# Mutating a minibinder against an invasion associated locus B family protein

The target is an invasion associated locus B family protein from unclassified Devosia.

Target sequence: MLGGLLLLALVTGPVSAQDAPVAAEPLQIGPANDSPQPWAINCSNEVGRDTIVCTMTQALVARDSNQRIIAATIYRPSPDAAALLRINLPHGILLQQGVDVSIDAGAPTRVPITIADQNGSYATLELTADLLVALQGGGLVTFGVKAANGEAVGFQLSLKGFTSAFAKL

Starting binder sequence: DDDDDDLIIVVYKDKKGKLPEFHAIYNNPKPFPLTKEQIEFLLSKGLTKKMIDQLIKKGILEVIN

Every structure and effect on binding described here is a computational prediction, not a measurement.

## P20I

P20I, in the binder's second strand, is predicted to boost binding greatly. Like the proline, isoleucine hydrogen-bonds through its backbone to target N45, but it also pairs with the backbone of target G48, plausibly because it has the amide hydrogen that proline lacks. The pose shifts: binder V11 gains backbone pairing with target E25, while binder F22 loses its pairing with target N45. This variant becomes the working design.

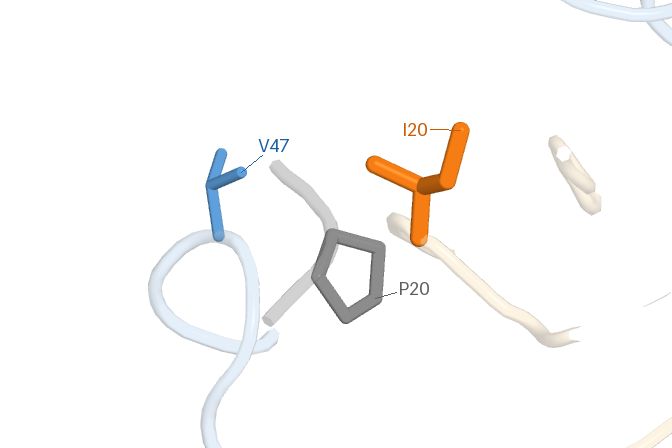
P20I beside target V47, with the old side chain in gray, the new one in orange and the target in blue. In every panel, a dashed line is a polar contact in that particular model; some don't hold up in repeat predictions, and the text doesn't count them.

## M51F

M51F, in the second helix, is predicted to diminish binding. Methionine rests against target N45, D50 and I52, whereas phenylalanine loses D50. Binder I20 also gives up its backbone hydrogen bonds to target N45 and G48, so in this setting the rigid ring may disturb the second strand's fit. The working design keeps methionine.

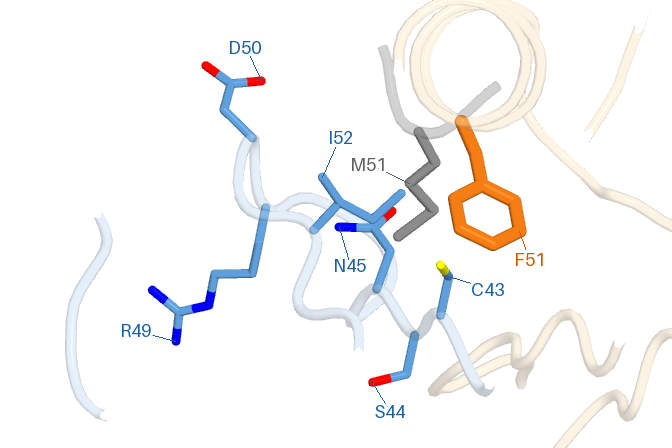
M51F among target C43, S44, N45, R49, D50 and I52.

## V11K/M51E

Together, V11K and M51E sharply diminish predicted binding and are dropped. The variant cannot be placed reliably, so its contacts are unknown. Binder V11 ordinarily pairs with the backbone of target E25, and binder M51 lies against target N45, D50 and I52. Glutamate probably sits poorly beside an aspartate and an isoleucine, though the lysine may share the blame.

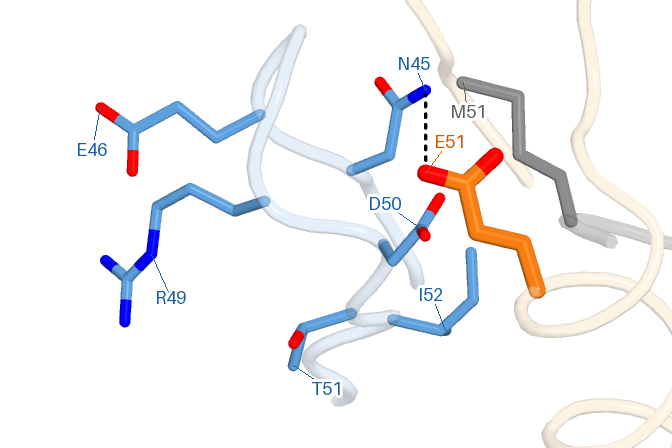
M51E near target N45, R49, D50 and I52.

## Y26A/I60V

With Y26A in the second strand and I60V in a loop, binding is expected to diminish. Alanine loses the tyrosine's backbone pairing with target I41, and valine reaches only target K168, where isoleucine also covers I41 and C43. The pose shifts, suggesting that the smaller side chains together leave this patch poorly supported. Neither is kept.

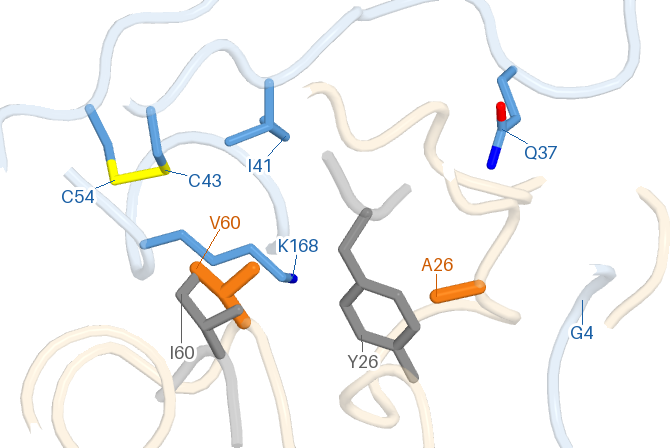
Y26A and I60V with target Q37, I41, C43, C54 and K168.

## Q38M

Q38M, in the first helix, leaves predicted binding about the same. Glutamine touches target I29 and hydrogen-bonds to its backbone, while methionine finds no lasting partner. Those contacts appear dispensable, but the working design stays as it is.

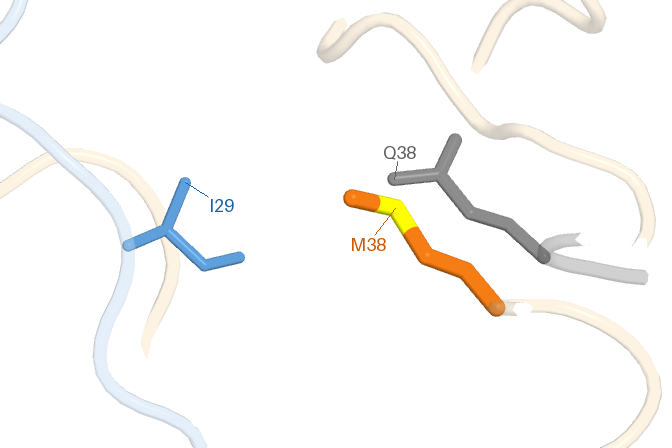
Q38M beside target I29.

## Y12F/Y26F/L55E

The combination Y12F/Y26F/L55E is predicted to diminish binding severely, and no dependable complex emerges. In the working design, Y12 touches target P14 and A24, binder Y26 pairs with target I41, and binder L55 covers target C43. A charge on that nonpolar contact is a plausible culprit, but its effect cannot be separated from removing the tyrosine hydroxyls. The variant is discarded.

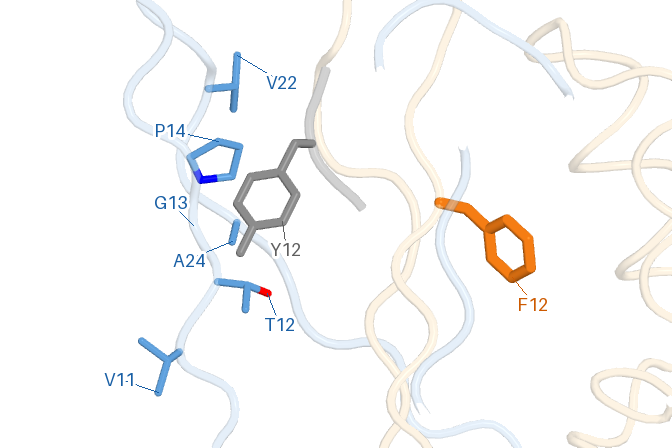
Y12F, with the variant laid onto the earlier design's pose, near target P14, V22 and A24.

## K45M

K45M, in the first helix, makes little difference to predicted binding and is not adopted. Lysine lies against target L27, while methionine meets target L8 and L10 in a shifted pose. The binder's first strand also takes up with target L6 and L7, so new contacts may simply offset lost ones.

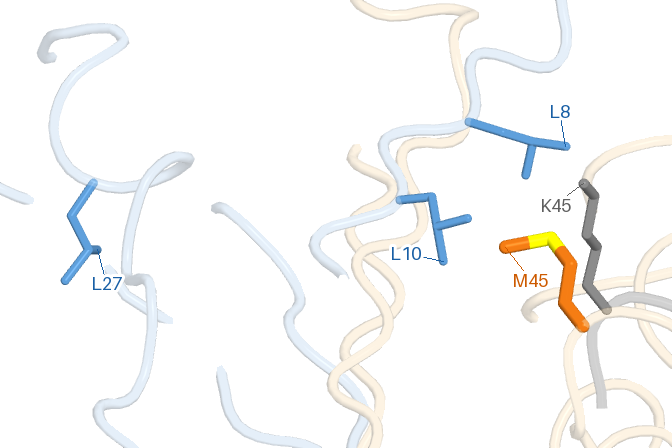
K45M with target L8, L10 and L27.

## D5E/E21Q/F22H

D5E/E21Q/F22H diminishes modelled binding. In the opening loop, binder E5 gains backbone pairing with target A32, and in the second strand, binder Q21 adds hydrogen bonds to target S44 and N45. Histidine also bonds to target N45, but abandons the phenylalanine's contact with target I52. That hydrophobic loss may outweigh the polar gains, although F22H is not tested alone. The working design is unchanged.

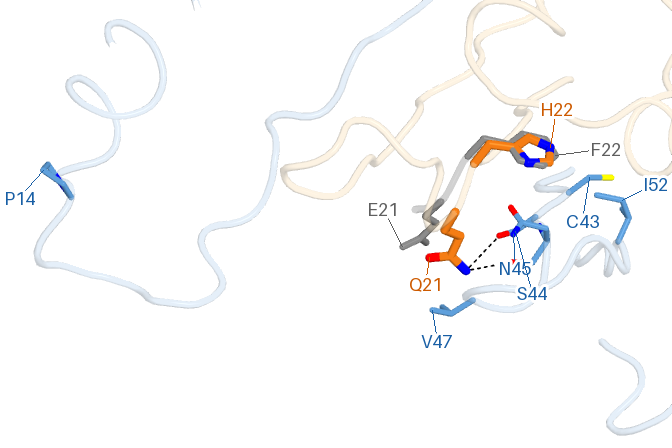
F22H and E21Q near target S44, N45, V47 and I52.

## Y12F/Q54Y

Pairing Y12F with Q54Y is expected to diminish binding greatly, leaving the binder's placement uncertain. Binder Q54, in the second helix, nestles against target T51 and I52 and hydrogen-bonds to the backbone of target D50 and I52, a geometry tyrosine is unlikely to reproduce. However, Y12F is again part of a steep decline and cannot be cleared. Both are set aside.

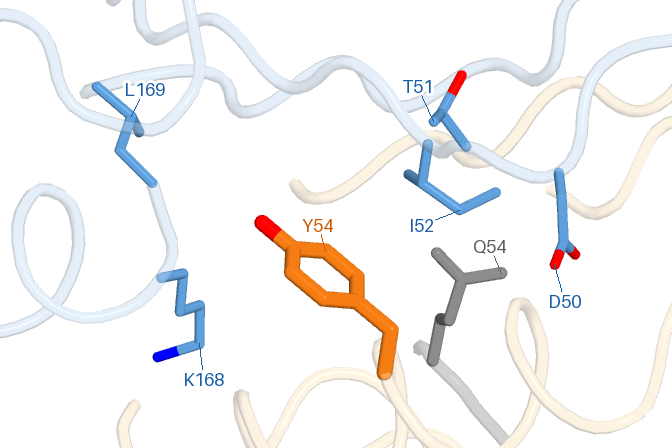
Q54Y among target D50, T51, I52, K168 and L169.

## D6L/N27L

The loop mutations D6L and N27L are predicted to diminish binding. The original polar residues hydrogen-bond to target N33. The leucines settle elsewhere, binder L6 on target L7 and binder L27 on target S35 and A40. As the pose shifts, the first strand loses its pairing with target L27 and I29, which probably costs more than the new contacts return. Neither is carried forward.

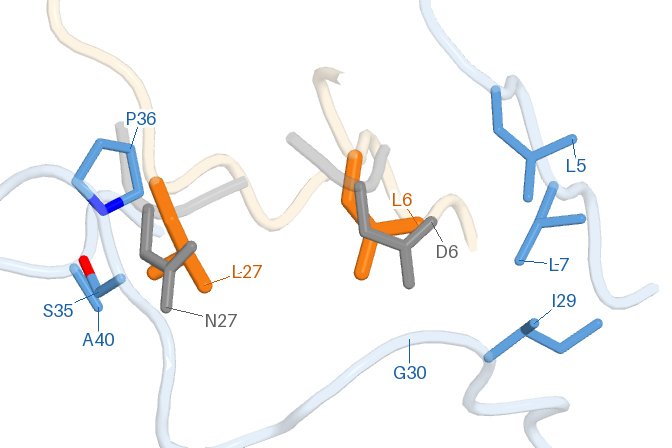
N27L and D6L with target L7, I29, S35 and A40.

## I8L/F32Y

I8L/F32Y, in the first and third strands, is predicted to boost binding. Isoleucine only grazes target L27, whereas leucine sits against target L7 and P26. Tyrosine preserves the ring's contact with target I29 and G30 and adds a hydrogen bond to the G30 backbone, presumably through its hydroxyl. Either mutation could be responsible, and both enter the working design.

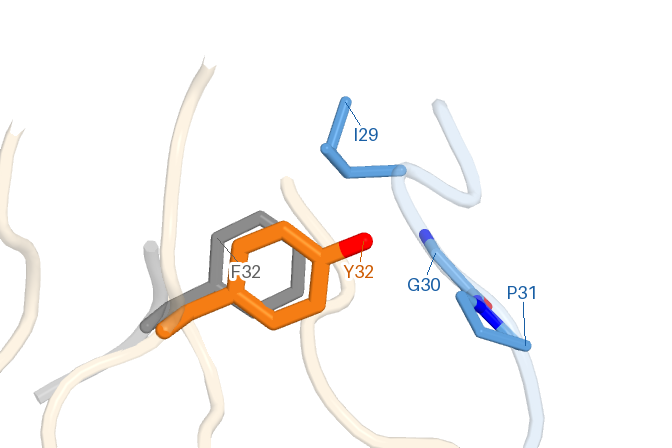
F32Y beside target I29, G30 and P31.

## D5E/E21N/M51F

Combining D5E, E21N and M51F boosts computed binding, and all three join the working design. Binder E5 merely brushes target Q28, where aspartate has no stable partner. Asparagine retains the glutamate's contact with target V47 and adds N45. Phenylalanine now covers target N45, D50 and I52, just as methionine does. Since M51F alone diminishes predicted binding in the earlier background, either its surroundings now suit it better or its companions compensate for it.

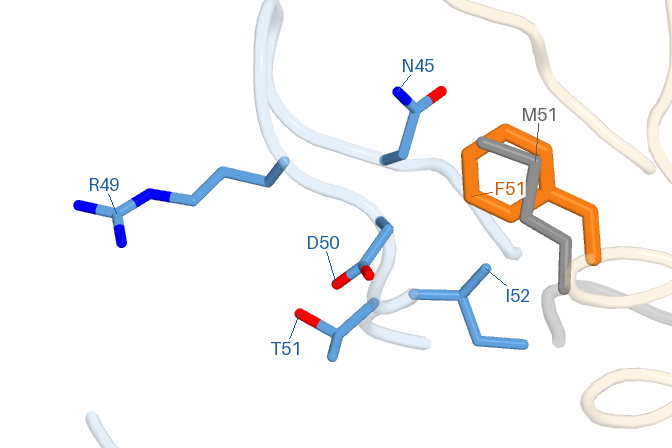
M51F with target N45, R49, D50, T51 and I52.

## K15W

After the loop mutation K15W, predicted binding is essentially unchanged. Lysine has no persistent contact, and tryptophan reaches target A20. Touching a small, peripheral side chain seems to offer little, and lysine stays.

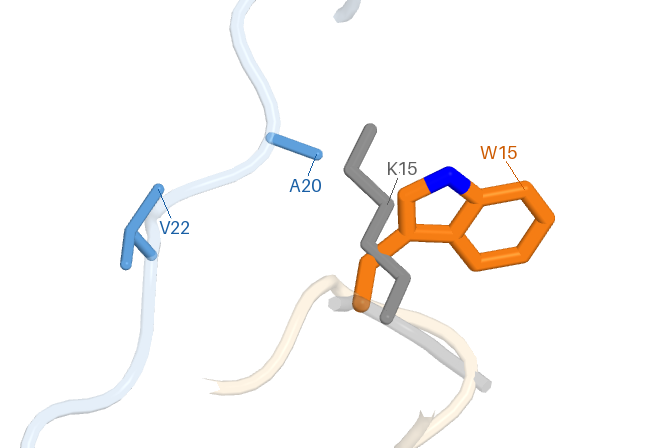
K15W near target A20 and V22.

## G59Q

G59Q, in the loop after the second helix, has no appreciable effect on modelled binding. Glycine and glutamine alike only skim target K168, so the added side chain apparently finds little to do. It is not retained.

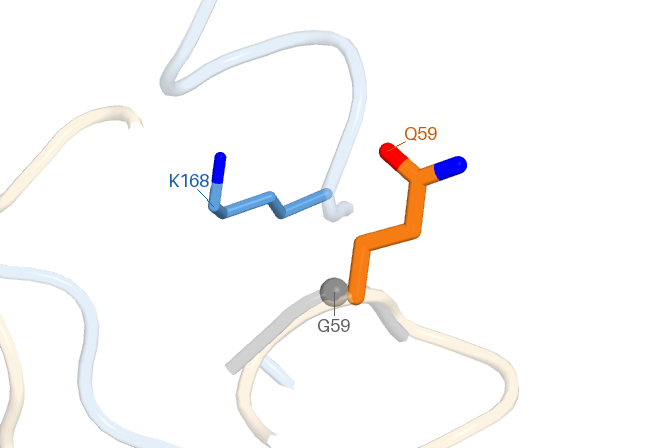
G59Q beside target K168.

## L8T/H23K/F51R

L8T/H23K/F51R is predicted to diminish binding by a wide margin. Threonine trades the leucine's contact with target P26 for a hydrogen bond to target Q28. Lysine stays against target S44 but loses the histidine's hydrogen bond and packing with target N42. Arginine bonds to the backbone of target D50 but leaves target I52. Exchanging snug contacts for polar ones may be the cost, though no single mutation can be blamed. None is kept.

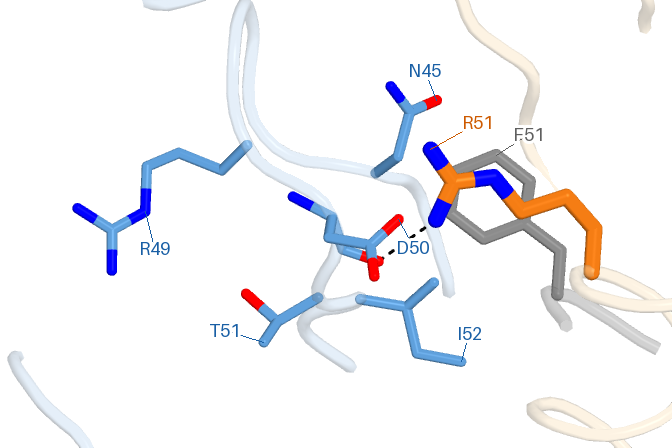
F51R among target N45, R49, D50, T51 and I52.

## L7V/N28D

With L7V in the first strand and N28D in a loop, predicted binding diminishes. Valine keeps the backbone pairing with target I29 but loses the leucine's packing there and its hydrogen bond to target Q28. Aspartate leaves the asparagine's partner, target N33. Binder Y32 also loses its hydrogen bonds to target G30 and P31, suggesting that the whole patch loosens. The working design stands.

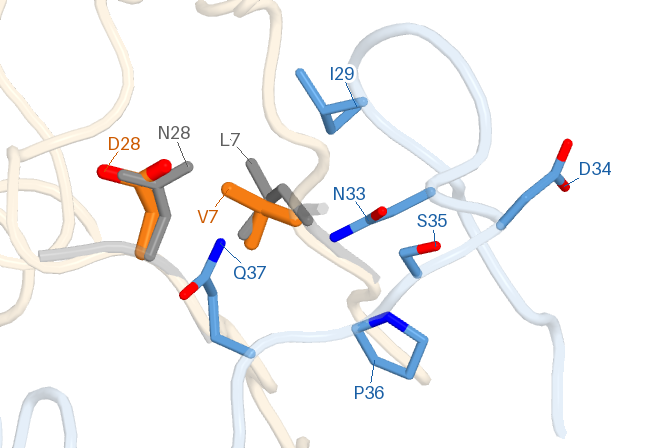
L7V and N28D near target I29, N33 and Q37.

## The resulting design

The best design overall carries D5E/I8L/P20I/E21N/F32Y/M51F and is predicted to bind far better than the start, with a confidently modelled interface.

Final sequence: DDDDEDLLIVVYKDKKGKLINFHAIYNNPKPYPLTKEQIEFLLSKGLTKKFIDQLIKKGILEVIN

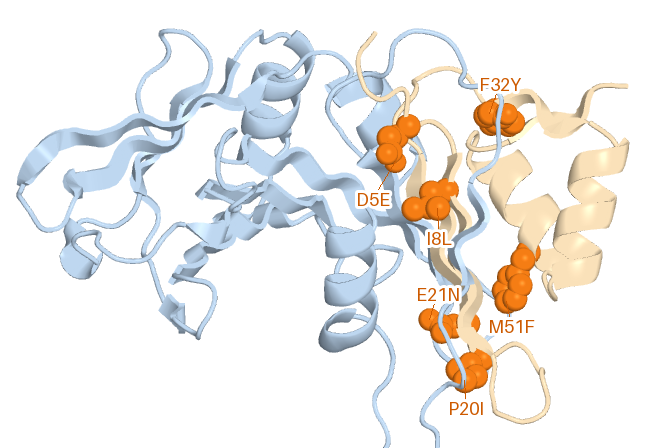
The whole final complex, with the target pale blue, the binder pale orange and side chains that differ from the start as orange spheres.

## What this target wants from a binder

The predictions favor backbone pairing along two stretches: binder L7, I9 and V11 with target I29, L27 and E25, and binder A24 and Y26 with target C43 and I41. Isoleucine in place of proline at binder position 20 is the only gain traced to a single mutation.

They also favor hydrophobic cover over target I41, C43 and I52, supplied by binder F22, F51, L55 and I60, with the choice of methionine or phenylalanine at 51 apparently depending on context. Target P26 to P31 seems to suit leucines at binder positions 7 and 8 and tyrosine at 32. Polar side chains fit where they have specific partners: binder D6 with target N33, binder H23 with target N42, and binder Q54 with the backbone of target D50 and I52.

The predictions disfavor charges at binder positions 51 and 55, smaller side chains at 7, 26 and 60, histidine at 22, tyrosine at 54, and leucines at loop positions 6 and 27. These warnings come from combined mutations, so each is tentative. Across the variants, extra hydrogen bonds appear most useful when the existing hydrophobic contacts survive.